# Editing a nanobody against a polyketide cyclase

The target is a polyketide cyclase from Pseudomonadota.

Target sequence: MSQRRITLVMPASAAQTFEAFHNHSVRMQWDTLLSRAGVEGGGSHPYKNAITFNQGRGWKRYFAMRTRFVNYVPAKVAAAVLVEPAGWFDGWSASMRHRDLDNATSELIYTFNVRLRPRWLGWLLDPLANRLFEHETRQRFAAMAEYLRRHPINSHEKSPDL

Starting nanobody, numbered sequentially along the chain: EVQLQASGGGLVQPGGSLRLSCAASGIISRNTMLSWYRQAPGKQREVVATIVGDAFTDYQDSVEGRFTISRDMAKNTVYLQMNSLKPEDTAVYFCNARDVRPPDVEYWGQGTQVTVSS

The predicted pose of the binder on its target:
């Protein structure tokens, strides 16, 4: 198994953290590694079995990754897998889970795996790719944490949008 | 068509262990997502553990560290090793298979009852 795991404490509730990451309108405000992201068929939020796309910057904007959400429970878990190879990626999967620690902080657990192509070089390429993806992902989570600190919501109960 | 047969349920004391198995008839690839779900009386069915290929696993928070999902590619079988069982783990457990690629086709096994009681 070549799965990697990132565990962090976020300066916001599980619900706030989940929203900041999975609401594409909000995510584009803090995630400087993306040029475009969205849900196929429209909307700002994924849902179970939704296909989403993410485009990188520069020359990578030609190769959007399409991922299917195989699990999606707001404020608790989102898990997605790459639908088809894209650029160098032969496969990608990730799970993001949230647990409230107190009124103002939460634990984020992110588990992922990257597979590059060609597969006959996987023994060399995959460990490097997973290290690089982890490094980029930790930077992305640091940016999200900073966004959350600047946009605090008091320990007041969250209401459904009206 | 894929058919799934789950087994291994039963009655066990708290702190005990069970191993659930789900054998598949038909072709299961590395792109097949295999999951265990459970449904307790009066509750909605929930995902417990998921394995994609042989490299990615994901667990519900309440079972992390206690349950282990695995697969045997040669036997076309997925397992759920359940340790340190608690009364709250009492449910009907279902195995599930889904291809991550379109078209979205999902297969369910029959449930197997797990009962944890003192």
């Amino acid at each position: 198994m070549s799965q990697r795991r990132i565990t962090l404490v976020m300066p916001a509730s599980a619900a706030q953290t989940f929203e900041a990451f999975h609401n594409h309108s909000v995510r584009m405000q803090w995630d400087t590694l993306l040029s475009r992201a969205g849900v196929e068929g429209g909307g700002s939020h994924p849902y179970k079995n939704a296909i989403t796309f993410n485009q990188g910057r520069g020359w990578k904007r030609y190769f959007a990754m399409r991922t299917r959400f195989v699990n999606y429970v707001p404020a608790k878990v989102a898990a997605a897998v790459l639908v088809e190879p894209a650029g160098w990626f032969d496969g990608w999967s990730a799970s993001m889970r949230h647990r409230d620690l107190d009124n103002a902080t939460s634990e984020l657990i992110y588990t992922f795996n990257v597979r590059l192509r060609p597969r006959w070089l996987g023994w060399l390429l995959d460990p490097l790719a997973n290290r690089l993806f982890e490094h980029e992902t930790r930077q992305r989570f640091a940016a999200m944490a900073e966004y959350l600190r600047r946009h605090p919501i008091n320990s007041h109960e969250k209401s459904p949008d009206l | 068509e894929v058919q799934l047969q789950a087994s291994g349920g039963g009655l066990v004391q708290p702190g005990g262990s069970l191993r659930l198995s789900c054998a598949a008839s038909g072709i299961i690839s590395r792109n097949t997502m295999l999951s265990w779900y459970r449904q307790a009386p009066g509750k909605q069915r929930e995902v417990v553990a998921t394995i994609v290929g042989d490299a990615f696993t994901d667990y519900q928070d309440s079972v992390e560290g206690r349950f282990t999902i695995s697969r045997d590619m040669a036997k076309n079988t997925v397992y759920l090793q359940m340790n340190s069982l608690k009364p709250e783990d009492t449910a009907v457990y279902f195995c599930n298979a889904r291809d991550v690629r379109p078209p979205d086709v999902e297969y369910w096994g029959q449930g197997t009852q797990v009962t944890v009681s003192s």

All structures here are computed, and every verdict on binding comes from a predicted interface score, not an experiment.

## Asp54 to Met

The nanobody's Asp54, in CDR2, has no consistent contact with the target and becomes Met. The two designs are comparable by the score, so the starting sequence remains the working design. Met54 finds no partner either, which probably explains the indifference.

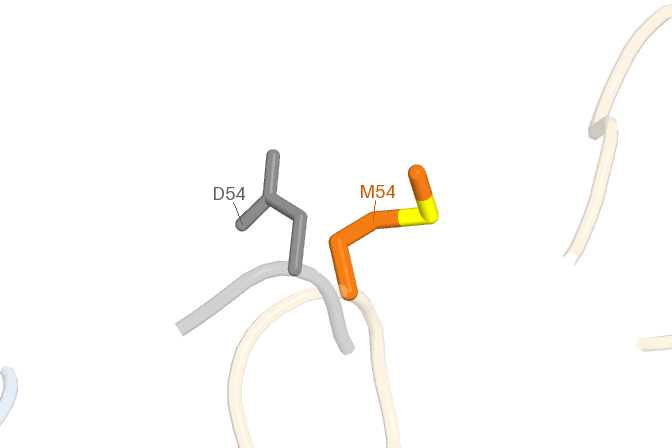
Asp54 to Met, with no target residue near enough to draw; close-ups show the old side chain in gray, the new in orange and target residues in blue. In every panel, a dashed line is a polar contact in that particular model; the text follows the consensus of the predictions, so the two can differ.

## Phe56 to Asn

Phe56, also in CDR2, lies against the target's strand residues Ser93 and Ala94. Changing it to Asn is predicted to impair binding. The variant has no reliable docked position, perhaps because a small amide cannot cover the strand as the ring does.

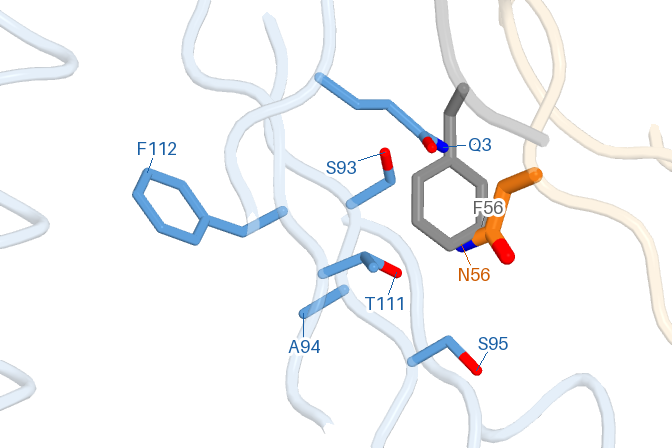
Phe56 to Asn, with target Ser93, Ala94 and Thr111.

## Asp104 to Tyr

In CDR3, Asp104 rests against target Arg68 and forms a salt bridge with it. The design with Tyr here is inferior by the score. Its placement is uncertain, but losing the charge partner for Arg68 is a likely cost.

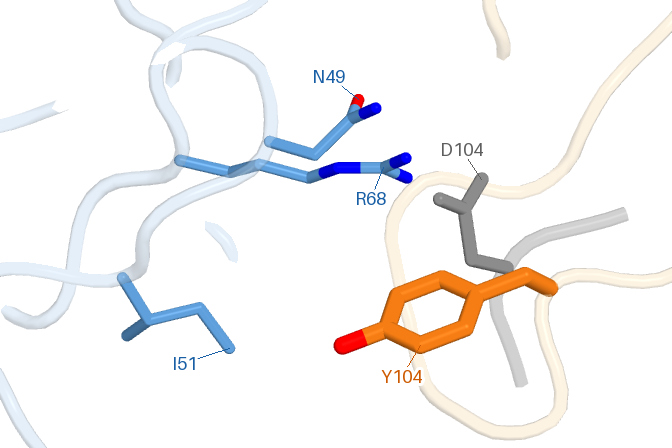
Asp104 to Tyr, with target Asn49, Ile51 and Arg68.

## Arg101 to Asn

Arg101 of CDR3 touches Val83 in a target loop. An Asn in its place is predicted to impair binding. No dependable complex emerges, though a short polar group plausibly makes a poor neighbor for valine.

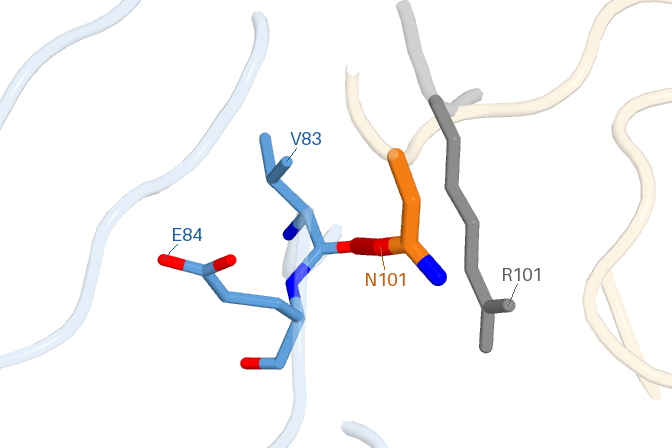
Arg101 to Asn, with target Val83 and Glu84.

## Asp58 to Lys

This edit reverses the charge of CDR2's Asp58, which hydrogen-bonds to target Ser95 and pairs with target Arg97. By the score, the Lys design is inferior. It cannot be placed with confidence; presumably an attraction to Arg97 has become a repulsion.

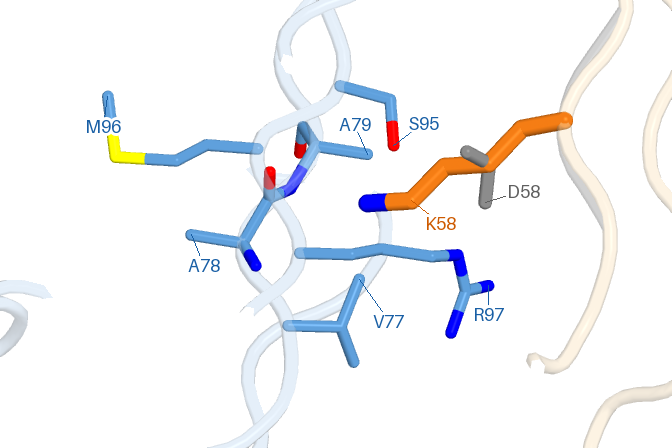
Asp58 to Lys, overlaid on the earlier design's pose, with target Ser95 and Arg97.

## Phe56 to Gln

Gln replaces the Phe56 ring that covers target Ser93 and Ala94. The edit is predicted to impair binding and leaves the docking unresolved. Neither amide substitutes for Phe, suggesting that a flat ring matters more than reach.

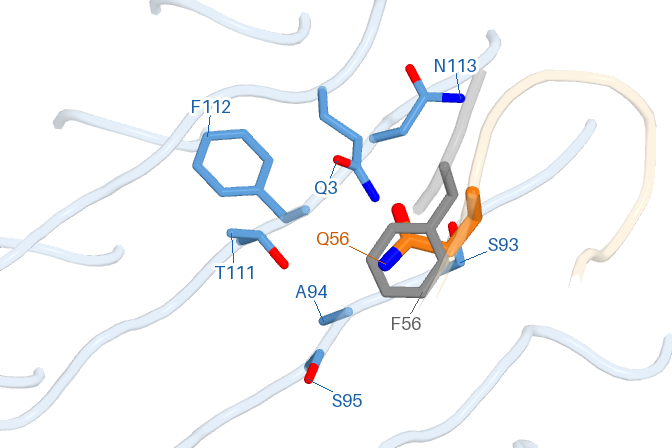
Phe56 to Gln, with target Ser93, Ala94 and Thr111.

## Arg101 to Ala

Arg101, the neighbor of target Val83, is cut back to Ala. This design is superior by the score and becomes the working design. Ala101 still touches Val83, and the nanobody's Asp58 gains a hydrogen bond to target Asn71. Since Asn went the other way, removing the charge is not enough; the position seems to prefer something small and nonpolar.

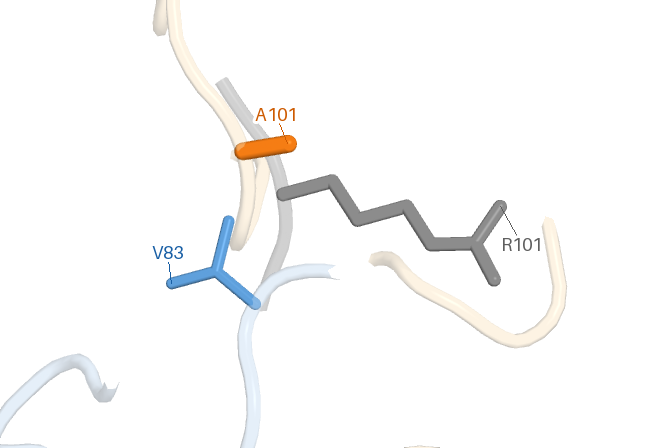
Arg101 to Ala, with target Val83.

## Thr50 to Glu

Thr50 in CDR2 only grazes target Val70. With Glu there, the design is inferior by the score. The model gives no trustworthy arrangement, but a longer, charged side chain may be hard to accommodate beside a hydrophobic residue.

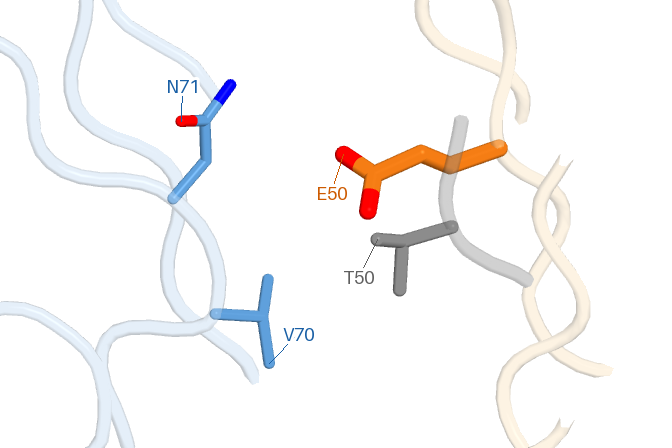
Thr50 to Glu, with target Val70 and Asn71.

## Asp104 to Val

Asp104, the salt-bridge partner of target Arg68, now becomes Val. The edit is predicted to impair binding severely, and the complex is poorly defined. Like Tyr, Val lacks the charge, and it probably offers less surface in compensation.

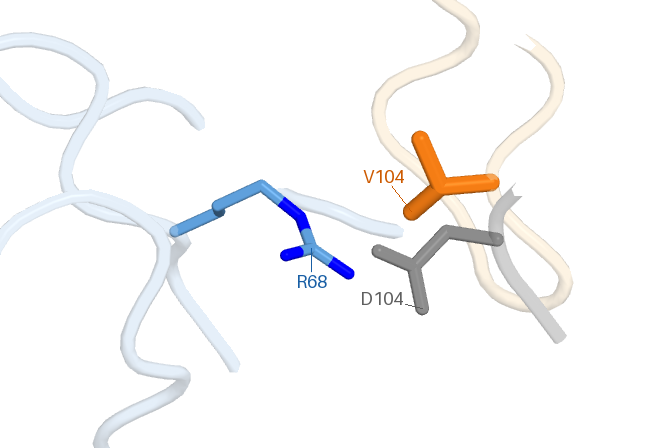
Asp104 to Val, with target Arg68.

## Arg30 to Thr

In CDR1, Arg30 sits near target Arg115, another positive charge. Swapping it for Thr leaves predicted binding essentially unchanged, and Arg30 stays. Thr30 makes no lasting contact, so any repulsion it relieves appears to have been minor.

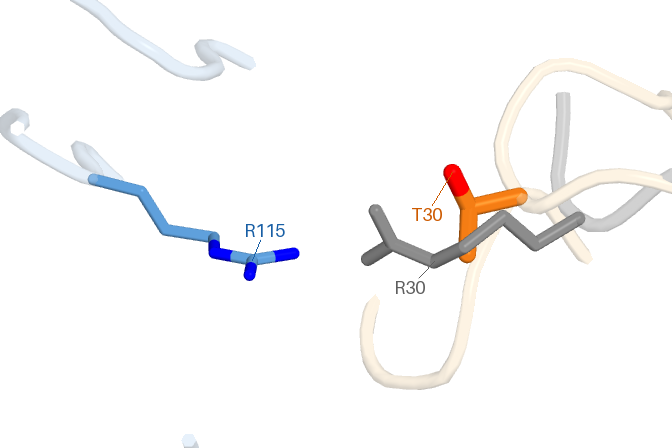
Arg30 to Thr, with target Arg115.

## Pro102 to Tyr

Pro102 of CDR3, which leans on target Ile51, is changed to Tyr. The result is inferior by the score. With no reliable structure, the cause is open: Tyr may be too bulky, or the loop may need proline's rigidity.

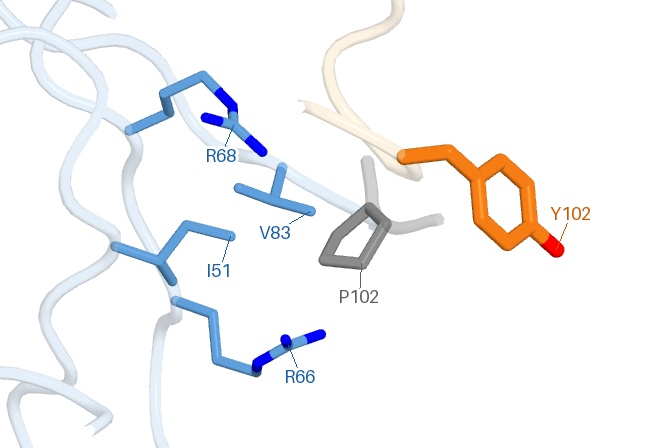
Pro102 to Tyr, overlaid on the earlier design's pose, with target Ile51, Arg68 and Val83.

## Met33 to Val

Met33, in CDR1, contacts target Val70 and is shortened to Val. This edit is predicted to improve binding greatly, and it joins Ala101 in the working design.

Val33 lies against target Val81 instead. The nanobody's Phe56 leaves target Val70 and Val81 and picks up Thr111, Phe112 and Asn113, while Asp58 loses its bond to target Asn71. The compact hydrophobic side chain probably lets the nanobody settle differently across the strands, so the benefit may extend well beyond the edited site.

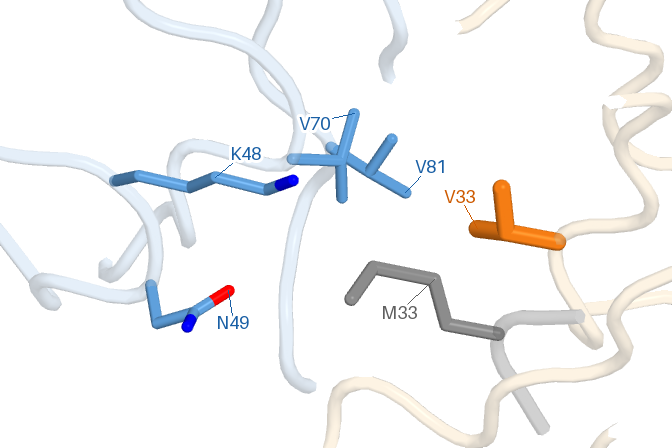
Met33 to Val, with target Val70 and Val81.

## Tyr59 to Glu

Tyr59 in CDR2 hydrogen-bonds through its backbone to target Arg97. The Glu version is level with the working design by the score and is not kept. Glu59 only brushes Arg97, while the nanobody's Arg30 gains a salt bridge to target Asp90 and contact with Arg119. These shifts may offset each other.

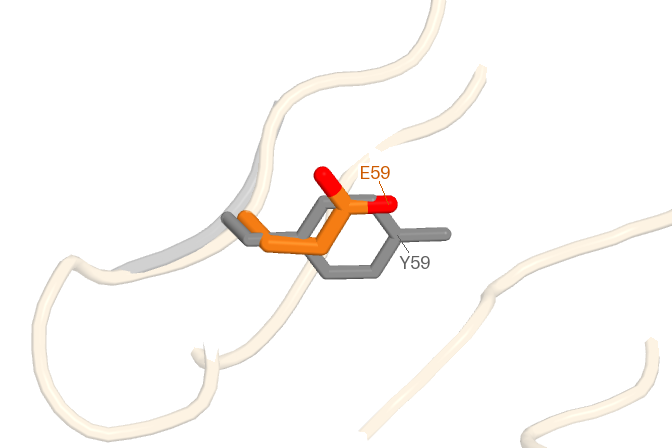
Tyr59 to Glu, with no target residue close enough to show.

## Thr57 to Leu

CDR2's Thr57, whose backbone hydrogen-bonds to target Gln3, becomes Leu. By the score this design is superior, and it takes over as the working design.

Leu57 nestles against target Ala79, Ser93, Ala94 and Ser95, with a backbone hydrogen bond to Ser95. Phe56 gives up target Ser93, Ala94 and Phe112. Elsewhere, the nanobody's Val52 reaches Ser93, Ala55 meets Gln3, and Asn31 bonds to the backbone of Asp90. The small target side chains likely leave a shallow hollow that leucine fills well.

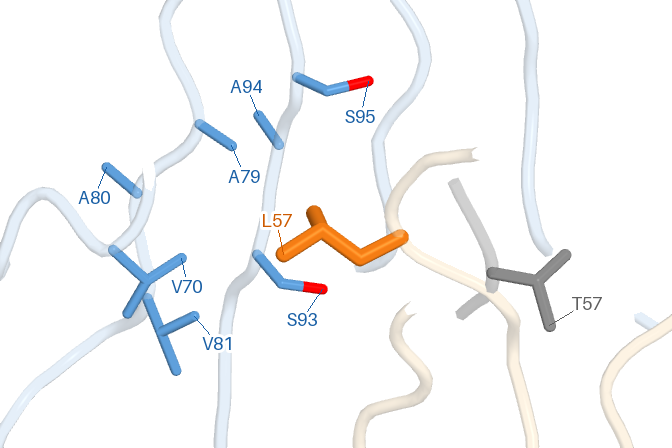
Thr57 to Leu, with target Ala79, Ser93, Ala94 and Ser95.

## Asp104 to Trp

Asp104, still paired with target Arg68, is replaced by Trp. Binding is predicted to be impaired, so Asp stays. Trp104 lies against target Ile51 and Arg68, but the salt bridge is gone, as are the contacts that Asn31, Val52 and Ala55 had just gained. Together with Tyr and Val, this suggests that packing does not make up for the negative charge.

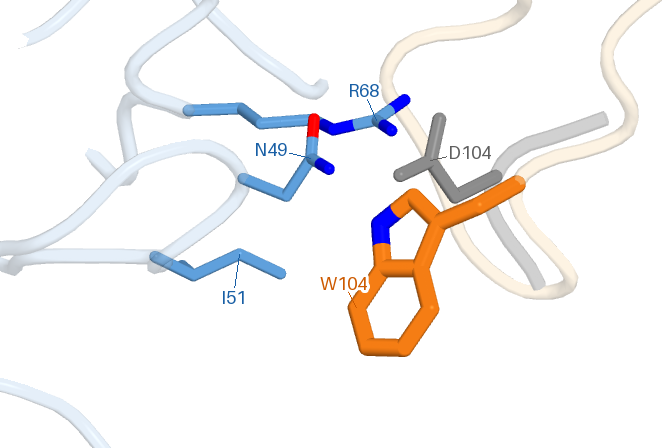
Asp104 to Trp, with target Asn49, Ile51 and Arg68.

## Asn31 to Asp

Asn31 in CDR1 hydrogen-bonds to target Arg115 and to the backbone of target Asp90. Converting it to Asp makes no appreciable difference to the score, and Asn is retained. Asp31 forms a salt bridge with Arg115 but also sits near the negative Asp90, so attraction and repulsion may cancel.

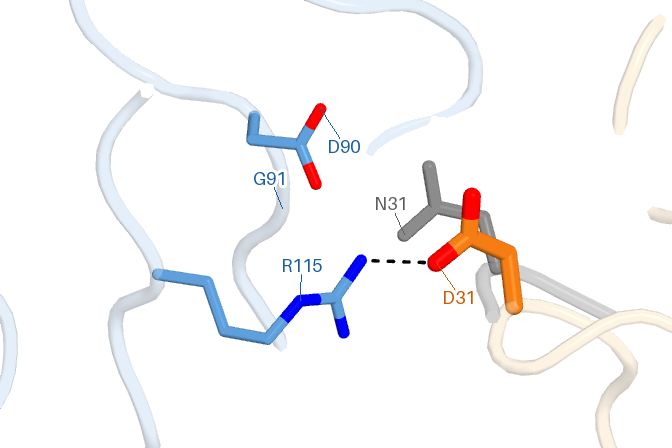
Asn31 to Asp, with target Asp90, Gly91 and Arg115.

## Phe56 to His

Phe56 now touches target Gln3 and Thr111, with a backbone hydrogen bond to Gln3. A His here is predicted to bind about equally well and is not adopted. His56 keeps that bond and adds another to Gln3, but the Thr111 contact and Leu57's backbone bond to target Ser95 disappear. This fits a preference for a ring, although the amides were tried when position 56 had different neighbors.

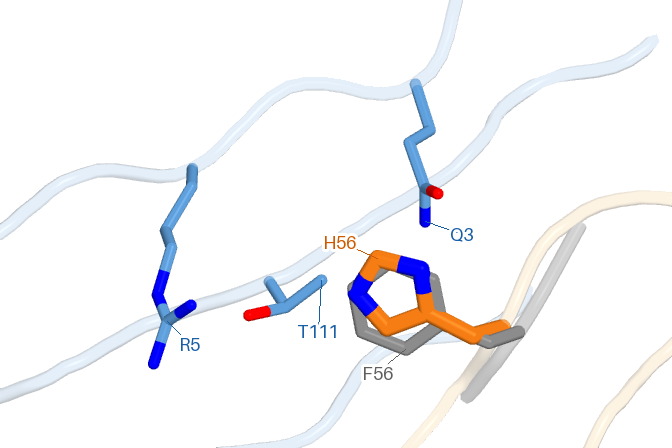
Phe56 to His, with target Gln3, Arg5 and Thr111.

## Arg98 to Trp

Arg98 of CDR3 hydrogen-bonds to target Asn49 and lies near the like charge of target Arg68. The Trp design is on a par by the score, leaving the working design as it is. Trp98 spreads over target Lys48, Asn49, Arg68 and Val70, and Phe56 regains Ser93, Ala94 and Phe112. The hydrogen bond to Asn49 goes, along with contacts from Asn31, Val52 and Ala55, so the exchange seems even.

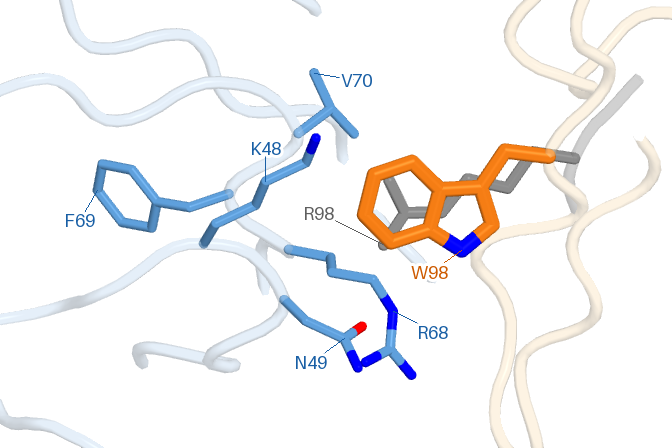
Arg98 to Trp, with target Lys48, Asn49, Arg68 and Val70.

## The resulting design

The best design carries Met33 to Val, Thr57 to Leu and Arg101 to Ala. It is far superior to the start by the score, and its interface is predicted with confidence.

Final sequence: EVQLQASGGGLVQPGGSLRLSCAASGIISRNTVLSWYRQAPGKQREVVATIVGDAFLDYQDSVEGRFTISRDMAKNTVYLQMNSLKPEDTAVYFCNARDVAPPDVEYWGQGTQVTVSS

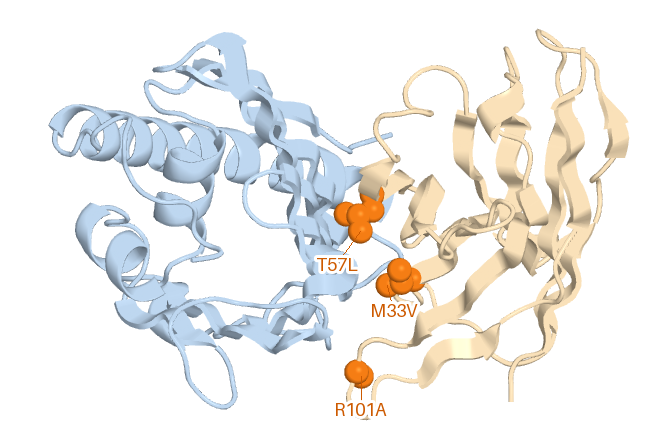
The whole final complex, with the target in pale blue, the nanobody in pale orange and the side chains that differ from the start as orange spheres.

## What this target wants from a binder

The predictions favor well-fitted nonpolar side chains over the target's strands: a compact Val at nanobody position 33 against target Val81, and Leu at 57 over target Ala79 and Ser93 through Ser95. They also favor Ala at 101, near target Val83, Pro at 102 against target Ile51, and a ring, Phe or His, at 56.

Around this packing, they favor acidic partners for the target's arginines, above all nanobody Asp104 for Arg68 and Asp58 for Arg97. The nanobody's Asp61 and Glu64 also pair with target Arg97 and Arg5, and Val100 bonds through its backbone to Arg68, though none of these was edited.

The changes to avoid, by these predictions, are an uncharged residue at nanobody position 104, Lys at 58, Glu at 50, Tyr at 102, amides at 56 and Asn at 101. Positions 30, 31, 54, 59 and 98 each tolerate the substitution tried, but new contacts there bring no predicted gain, apparently because they come at a cost elsewhere.